The target was a protein from Actinomycetes that contains a group II intron maturase-specific domain, and the sequence used may represent just one domain of it. Its binding site was a mostly helical surface, rich in aromatic and aliphatic side chains, with a short loop and a few charged residues.

Target sequence: MHIGYTLGEFARWLNPIIRGWMQYYGAFYRTELYPLLKRINYYLMRWVRKKYRRLKTFKDFHRRWKQVTTAYPLFFAHWKWVQSIW

Starting antibody Fv: VH: QVQLVQSGAEVKKPGASVKVSCKASGYLFIFFFMNWVRQAPGQGLEWMGNIFPFSGRANYNEKFKNRVTMTRDTSTSTVYMELSSLRSEDTAVYYCARIWNFRFDYWGQGTLVTVSS VL: DIVMTQSPDSLAVSLGERATINCKSSQSLYRSKQQKNLLTWYQQKPGQPPKLLIYWASTRYSGVPDRFSGSGSGTDFTLTISSLQAEDVAVYYCQNVATPTTTFGGGTKVEIK

Backbone model:
Amino acid sequence: MHIGYTLGEFARWLNPIIRGWMQYYGAFYRTELYPLLKRINYYLMRWVRKKYRRLKTFKDFHRRWKQVTTAYPLFFAHWKWVQSIW
Amino acid sequence: QVQLVQSGAEVKKPGASVKVSCKASGYLFIFFFMNWVRQAPGQGLEWMGNIFPFSGRANYNEKFKNRVTMTRDTSTSTVYMELSSLRSEDTAVYYCARIWNFRFDYWGQGTLVTVSS
Amino acid sequence: DIVMTQSPDSLAVSLGERATINCKSSQSLYRSKQQKNLLTWYQQKPGQPPKLLIYWASTRYSGVPDRFSGSGSGTDFTLTISSLQAEDVAVYYCQNVATPTTTFGGGTKVEIK
């Protein structure tokens, strides 16, 4: 099934929205910026762990997250600033 | 499919308070600032302030900061604006509006608040 | 606060003719980080909330007809309706979004002559 395409399609859909948030909050509300970006990663974690059976344990998810963010540090627009969930 | 639905019209006496609600649907509510803008009859638009539903932090126009309180309920995706010590010049239509990337792209239908003795 | 001044206060234009609305800000709305003039135009018909027309001074919002165009930079901006239609009778507002305290122009009422 197209799990990899779903993540890539999700990033293409979400990235313009994330860039809009980064522009506006970066201009006026910087103290809100990084907590918001970390919250996005939290929702991505929950979504990924629900979608992919191999990633249901936190250990397996965390290993894959590190692999992906290291290999593709700009896959989501906000990862240039915040790649952590915690 | 973004919708902002506001509470119904209100009639108040001077000195009272009013609380207007704005229920959001069709988008990621906590990630977008919500703004409040009012319009007196036959007059222009006046920004009152905003609230960030993620944190609950509000920012107020100095003109209103001693009389306005903005709050939200994330479980119902609703923002509230409460204006106290009402005067006749507070008679206006009150709008909620979402901002994204420097523009108010979606507006509520407006709530008429009439202040009369 | 940035003061927004619109002119004229009202405008009567024959159907199919050009309508021009001016907006001036007390300070430049250009922001180098965004590389945009952070000025927005709205249309408001009686009994309705404002509708977004133009953002970044000159970019039409989705679904806005081609007859609406925005121009200008810095402190001087213009909204043009190239061929006025009956449904364009409304009040038009400019808005400063270059500062966190956002401000609106006083509005320009457009009517059919």
């Amino acid at each position: 099934m197209h799990i990899g395409y779903t993540l890539g399609e999700f990033a293409r859909w979400l990235n313009p929205i994330i860039r809009g948030w980064m522009q506006y909050y970066g201009a006026f509300y910087r103290t809100e910026l990084y907590p918001l970006l970390k919250r996005i990663n939290y929702y991505l974690m929950r979504w990924v762990r629900k979608k992919y059976r191999r990633l249901k344990t936190f250990k397996d998810f965390h290993r894959r997250w590190k692999q992906v963010t290291t290999a593709y540090p700009l896959f989501f627009a906000h990862w240039k600033w915040v790649q952590s969930i915690w | 499919q973004v919708q902002l639905v506001q509470s119904g019209a209100e009639v108040k006496k001077p000195g009272a308070s009013v609380k207007v609600s704005c229920k959001a649907s069709g988008y990621l509510f906590i990630f977008f600032f919500m703004n409040w803008v009012r319009q007196a009859p036959g007059q222009g638009l006046e920004w009152m302030g905003n609230i960030f539903p993620f944190s609950g932090r509000a920012n107020y126009n100095e003109k209103f900061k001693n009389r306005v309180t903005m709050t939200r309920d994330t479980s119902t995706s609703t923002v509230y604006m409460e204006l106290s010590s009402l005067r006749s010049e507070d008679t206006a239509v009150y709008y909620c509006a979402r901002i994204w990337n420097f523009r108010f792209d979606y507006w509520g239908q407006g709530t008429l608040v009439t202040v009369s003795s | 606060d940035i003061v927004m001044t619109q002119s004229p206060d009202s405008l009567a234009v024959s159907l199919g003719e050009r309508a021009t609305i001016n907006c001036k800000s007390s300070q430049s709305l250009y922001r180098s980080k965004q590389q945009k003039n952070l000025l927005t135009w709205y249309q408001q018909k009686p009994g309705q909330p404002p509708k977004l027309l133009i953002y970044w001074a000159s970019t039409r919002y989705s679904g806005v007809p081609d007859r609406f165009s925005g121009s200008g930079s810095g402190t001087d901006f213009t909204l043009t309706i190239s061929s006025l239609q009956a449904e364009d009778v409304a009040v038009y507002y400019c808005q400063n979004v270059a500062t966190p305290t956002t401000t609106f122009g006083g509005g320009t009422k457009v009517e059919i002559k």

Residues are numbered sequentially along each chain, not by an antibody numbering scheme. All structures and outcomes described here are computed predictions, unverified by experiment.

## Step 1: Heavy-chain Phe31 and Phe52

Heavy-chain phenylalanine 31 to arginine was paired with phenylalanine 52 to tyrosine. Phe31, in CDR-H1, lay against target Trp21, Leu36, Arg39, Ile40 and Tyr43, while Phe52, in CDR-H2, touched Tyr25, Glu32 and Leu36. The pair rendered the antibody far less potent in predicted binding. No reliable bound arrangement emerged. A positive charge in a greasy patch beside target Arg39 was a plausible cause, though neither mutation was tested alone.

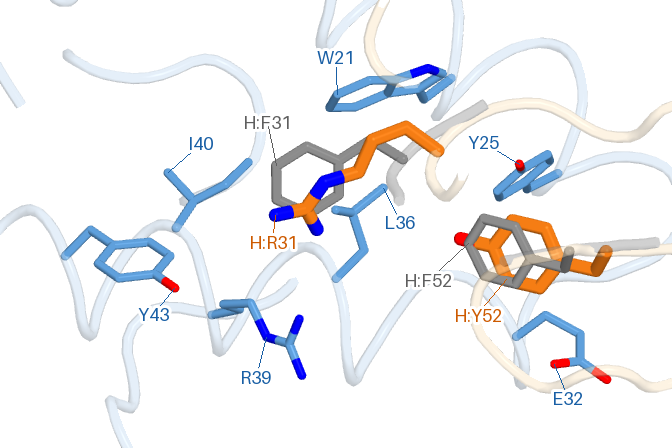
Heavy-chain phenylalanine 31 to arginine and phenylalanine 52 to tyrosine, with old side chains gray, new ones orange, and target residues including Trp21, Tyr25 and Arg39 blue. The close-ups each come from a single predicted structure, whose polar contacts are dashed; the description keeps to bonds found in a majority of the models.

## Step 2: Heavy-chain Phe31

Heavy-chain phenylalanine 31 to tryptophan enlarged the ring in that same patch. Carrying it, the antibody was impaired in predicted binding relative to the starting design. Trp31 kept target Trp21, Leu36 and Ile40 but lost Arg39 and Tyr43, and heavy-chain Trp100 lost its hydrogen bond to the target's Ile17 backbone. The larger ring probably fitted less well.

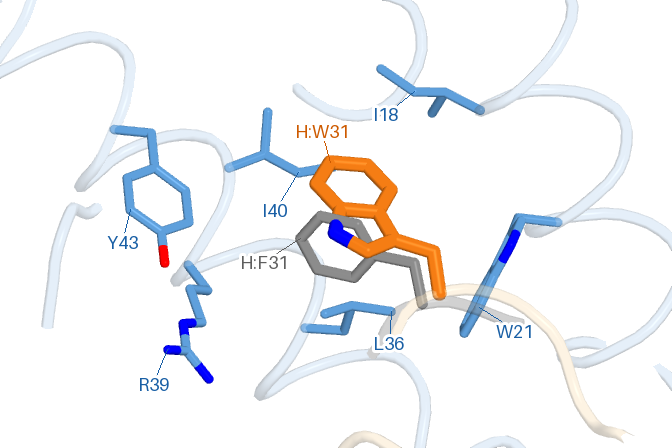
Heavy-chain phenylalanine 31 to tryptophan, with target Trp21, Leu36, Arg39, Ile40 and Tyr43.

## Step 3: Heavy-chain Phe33 and Ser55

Heavy-chain phenylalanine 33 to glutamine came with serine 55 to arginine. Phe33 had rested on target Tyr25 and Tyr29, and Ser55 had hydrogen-bonded to Glu32. The variant was predicted to bind more strongly and became the best design so far. Gln33 formed hydrogen bonds with target Tyr24 and Tyr25, the latter involving backbone, while Arg55 made a salt bridge to Glu32 and touched Pro35. Either mutation could have supplied the gain.

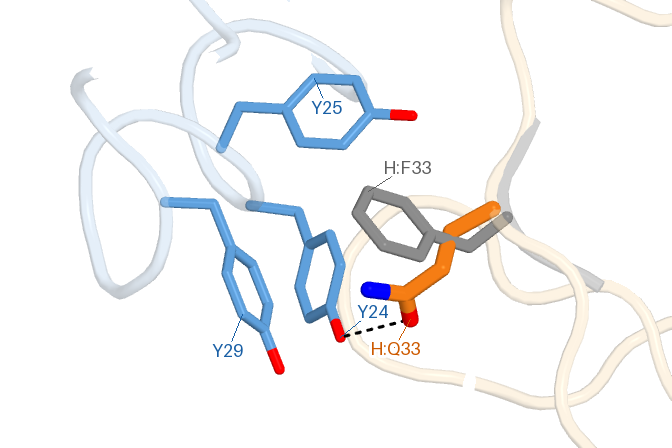
Heavy-chain phenylalanine 33 to glutamine, with target Tyr24, Tyr25 and Tyr29.

## Step 4: Heavy-chain Phe52

Next came heavy-chain phenylalanine 52 to leucine, replacing a ring that now touched target Tyr25, Tyr29 and Glu32. It helped predicted binding greatly and was carried forward. Leu52 retained Tyr25 and Glu32, while heavy-chain Gln33 reached Tyr29, Arg55 hydrogen-bonded to the Thr31 backbone, and Leu28 settled on Trp21. A smaller, still hydrophobic side chain may have let its neighbors seat more closely.

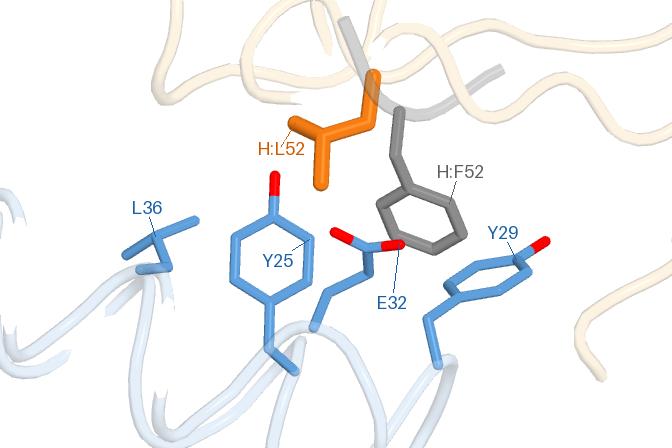
Heavy-chain phenylalanine 52 to leucine, with target Tyr25, Tyr29, Glu32 and Leu36.

## Step 5: Heavy-chain Phe54 and Arg57

Heavy-chain phenylalanine 54 to isoleucine accompanied arginine 57 to asparagine. Phe54 had covered target Pro35, Leu36 and Arg39, while Arg57 had hydrogen-bonded to Thr31 and leaned on Glu32. Together they made the antibody less potent in the prediction. Ile54 kept only Arg39, and Asn57 hydrogen-bonded to Glu32 instead of Thr31. Lost hydrophobic coverage or lost positive charge could each explain the decline.

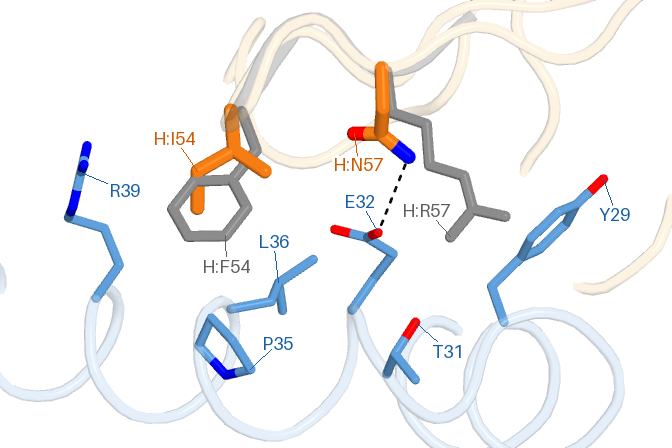
Heavy-chain phenylalanine 54 to isoleucine and arginine 57 to asparagine, with target Thr31, Glu32, Pro35, Leu36 and Arg39.

## Step 6: Heavy-chain Arg55

Heavy-chain arginine 55 to aspartate reversed the charge of the residue touching target Thr31, Glu32 and Pro35. Carrying it, the antibody was severely impaired in modelled binding. Asp55 found no stable partner, and heavy-chain Asn50 and Asn59 lost hold of target Tyr29. Repulsion from Glu32 probably disturbed the surrounding loop.

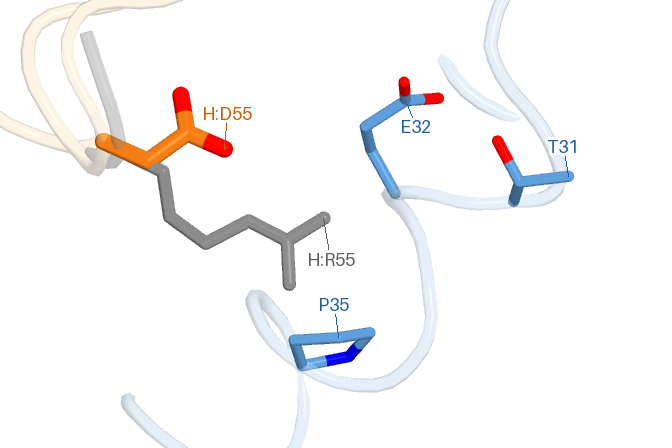
Heavy-chain arginine 55 to aspartate, with target Thr31, Glu32 and Pro35.

## Step 7: Heavy-chain Arg55 and light-chain Val97

Heavy-chain arginine 55 to serine restored the original residue opposite target Glu32, alongside light-chain valine 97 to threonine, in CDR-L3, where valine only grazed target Phe28. The variant was expected to bind less strongly than the best design so far. Ser55 hydrogen-bonded to Glu32 but lost Thr31 and Pro35, while Thr97 remained peripheral. The missing salt bridge was the likelier cause, although the pairing left this uncertain.

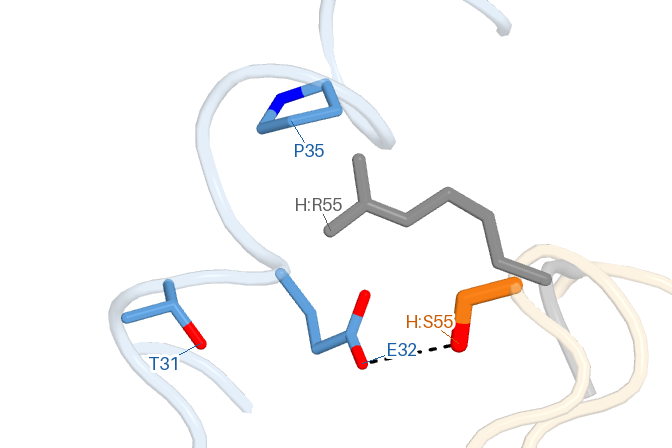
Heavy-chain arginine 55 to serine, with target Thr31, Glu32 and Pro35.

## Step 8: Heavy-chain Asn59

Heavy-chain asparagine 59 to valine altered a CDR-H2 residue resting on target Tyr29. It made little difference to predicted binding and was not kept. Val59 only brushed Tyr29, suggesting that this contact contributed little.

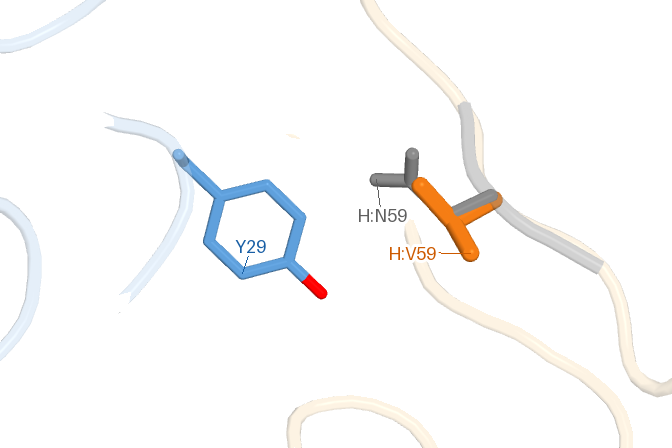
Heavy-chain asparagine 59 to valine, with target Tyr29.

## Step 9: Heavy-chain Arg55

Heavy-chain arginine 55 to tyrosine put a neutral ring in place of the salt bridge to target Glu32. This rendered the antibody less potent in computed binding. Tyr55 lay against Glu32 and hydrogen-bonded to its backbone, but lost Thr31 and Pro35. As with serine, a hydrogen bond apparently could not replace arginine's charge and reach.

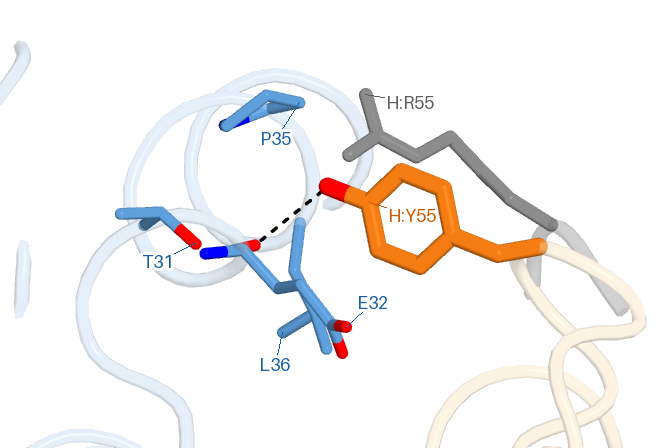
Heavy-chain arginine 55 to tyrosine, with target Thr31, Glu32, Pro35 and Leu36.

## Step 10: Heavy-chain Ile30 and Phe102

Heavy-chain isoleucine 30 to leucine was combined with phenylalanine 102 to tyrosine. Ile30 skimmed target Arg39 and Tyr43, whereas Phe102, in CDR-H3, nestled against Gln23, Tyr24, Ala27 and Phe28. Carrying both, the antibody had weaker predicted binding. Leu30 stayed marginal. Tyr102 hydrogen-bonded to the Gln23 backbone but lost Ala27, and light-chain Gln34 lost its hydrogen bond to target Gln23. The added hydroxyl may have unsettled this corner.

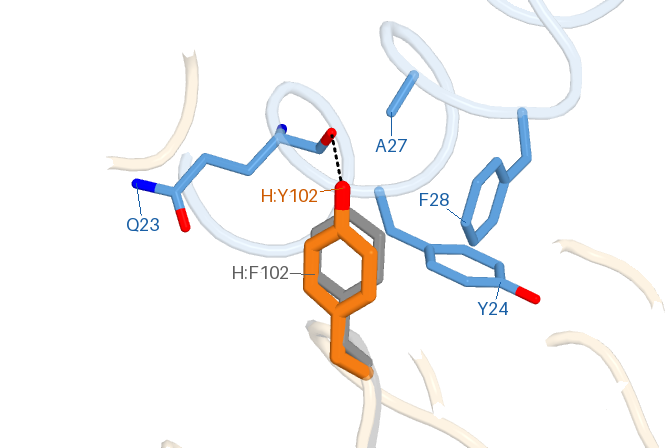
Heavy-chain phenylalanine 102 to tyrosine, with target Gln23, Tyr24, Ala27 and Phe28.

## Step 11: Heavy-chain Gln33

Heavy-chain glutamine 33 to methionine removed the amide from a residue touching target Tyr24, Tyr25 and Tyr29. The variant was predicted to bind about as strongly as the best design so far, which retained glutamine. Met33 lost Tyr24 but kept Tyr29 and the backbone hydrogen bond with Tyr25, so the amide seemed dispensable.

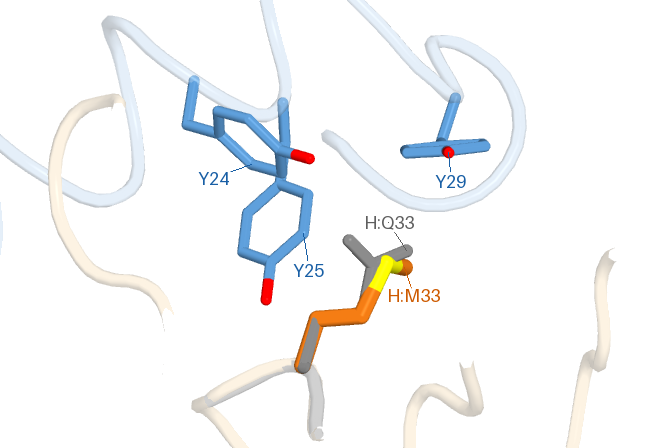
Heavy-chain glutamine 33 to methionine, with target Tyr24, Tyr25 and Tyr29.

## Step 12: Heavy-chain Phe102 and light-chain Val97

Heavy-chain phenylalanine 102 to histidine was tried with light-chain valine 97 to serine. Phe102 sat among target Gln23, Tyr24, Ala27 and Phe28, with Val97 at the fringe of Phe28. The combination hurt predicted binding. His102 kept only Tyr24 and Phe28, Ser97 stayed at the fringe, and light-chain Gln34 again let go of target Gln23. Both replacements of Phe102 hinted that a nonpolar ring fitted best, though neither was tested alone.

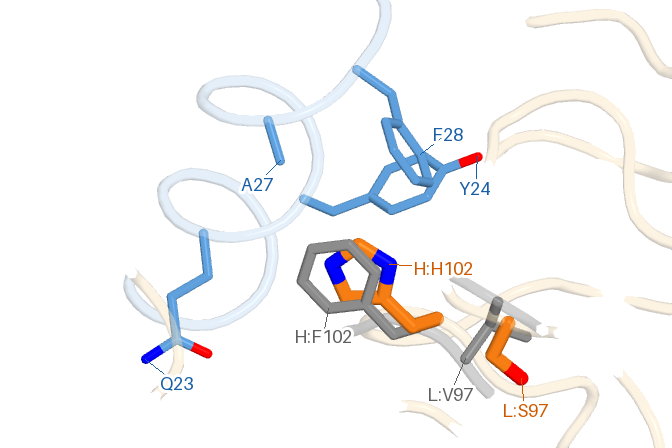
Heavy-chain phenylalanine 102 to histidine and light-chain valine 97 to serine, with target Gln23, Tyr24, Ala27 and Phe28.

## Step 13: Heavy-chain Phe31

Heavy-chain phenylalanine 31 to glutamine placed a polar side chain in the patch around target Trp21 and Ile40. It left the antibody far less potent in the prediction. Gln31 held only Trp21 and Leu36, and the backbone hydrogen bond with Tyr25 disappeared. Taken with tryptophan, this suggested that the patch needed both hydrophobicity and phenylalanine's particular size.

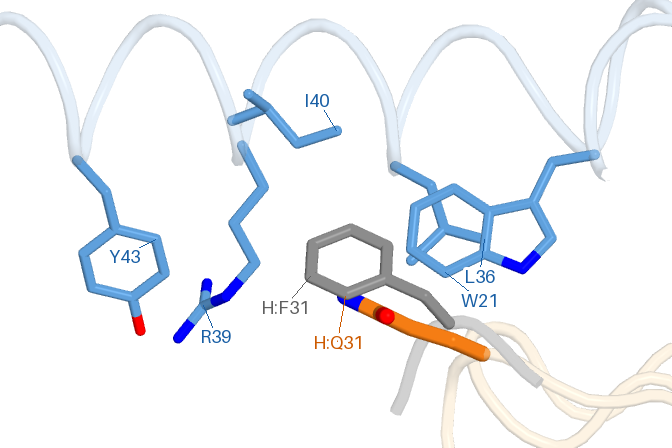
Heavy-chain phenylalanine 31 to glutamine, with target Trp21, Leu36, Arg39, Ile40 and Tyr43.

## Step 14: Heavy-chain Leu28 and Leu52

Heavy-chain leucine 28 to valine and leucine 52 to threonine shortened the residues touching target Trp21 and target Tyr25 and Glu32, respectively. Carrying both, the antibody was greatly impaired in modelled binding. Val28 left Trp21 and barely reached Tyr43, while Thr52 kept leucine's partners. Reduced hydrophobic burial at either position may have been responsible.

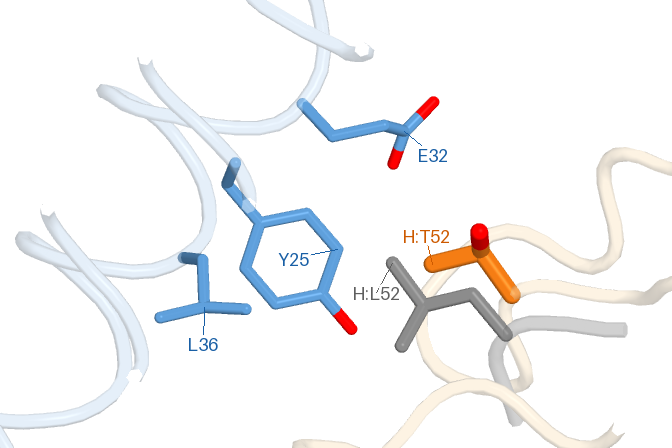
Heavy-chain leucine 52 to threonine, with target Tyr25, Glu32 and Leu36.

## Step 15: Heavy-chain Ile99

Heavy-chain isoleucine 99 to phenylalanine enlarged a CDR-H3 residue lying against target Tyr24. The variant was predicted to bind far less strongly than the best design so far. Phe99 still touched Tyr24, but heavy-chain Phe31 and Gln33 lost their backbone hydrogen bonds with target Tyr25. Although new contacts formed elsewhere, the ring probably pushed CDR-H1 out of position.

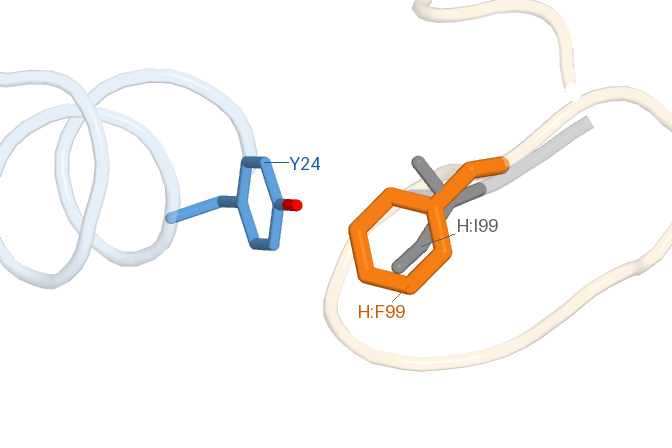
Heavy-chain isoleucine 99 to phenylalanine, with target Tyr24.

## Step 16: Heavy-chain Ile99

Heavy-chain isoleucine 99 to methionine offered target Tyr24 a longer, more flexible neighbor. It hurt predicted binding. Met99 kept Tyr24, but heavy-chain Gln33 lost target Tyr29 and light-chain Gln34 lost target Gln23. Isoleucine's compact, branched shape seemed to suit this space better than either longer side chain.

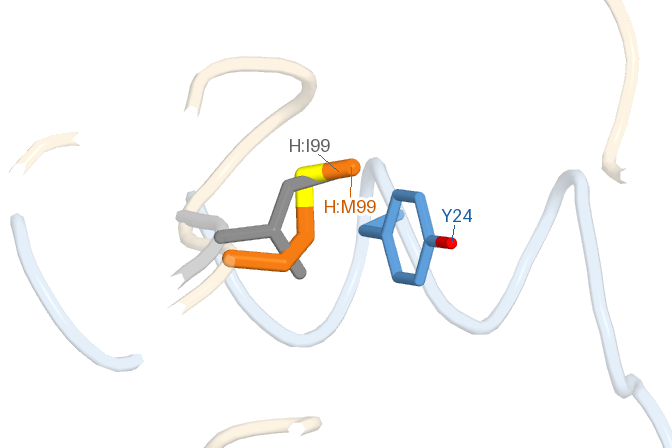
Heavy-chain isoleucine 99 to methionine, with target Tyr24.

## The final design

The best design overall came from step 4 and carried heavy-chain phenylalanine 33 to glutamine, phenylalanine 52 to leucine and serine 55 to arginine. Its interface was modelled with confidence, and it was predicted to bind far more strongly than the starting antibody.

Final sequence: VH: QVQLVQSGAEVKKPGASVKVSCKASGYLFIFFQMNWVRQAPGQGLEWMGNILPFRGRANYNEKFKNRVTMTRDTSTSTVYMELSSLRSEDTAVYYCARIWNFRFDYWGQGTLVTVSS VL: DIVMTQSPDSLAVSLGERATINCKSSQSLYRSKQQKNLLTWYQQKPGQPPKLLIYWASTRYSGVPDRFSGSGSGTDFTLTISSLQAEDVAVYYCQNVATPTTTFGGGTKVEIK

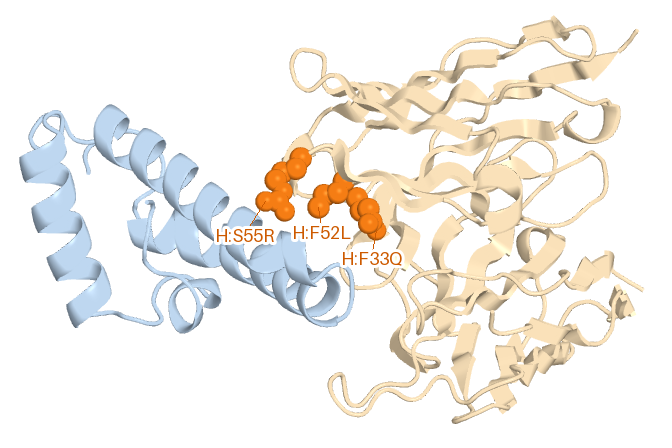
The final complex, with the target pale blue, the antibody pale orange and the changed side chains as orange spheres.

## What the target wanted

The predictions favored an interface carried mainly by the heavy chain, with Phe31 filling the target's patch around Trp21 and Ile40, compact Ile99 against Tyr24, mid-sized hydrophobic Leu52 beside Tyr25, and long, positive Arg55 facing Glu32. Paired mutations gave more tentative support for keeping heavy-chain Leu28, Phe54, Arg57 and Phe102. Heavy-chain position 33 accepted glutamine or methionine, and position 59 asparagine or valine.

On the heavy chain, the predictions argued against polar or oversized residues at 31, longer side chains at 99, and giving up the positive charge at 55, above all for a negative one.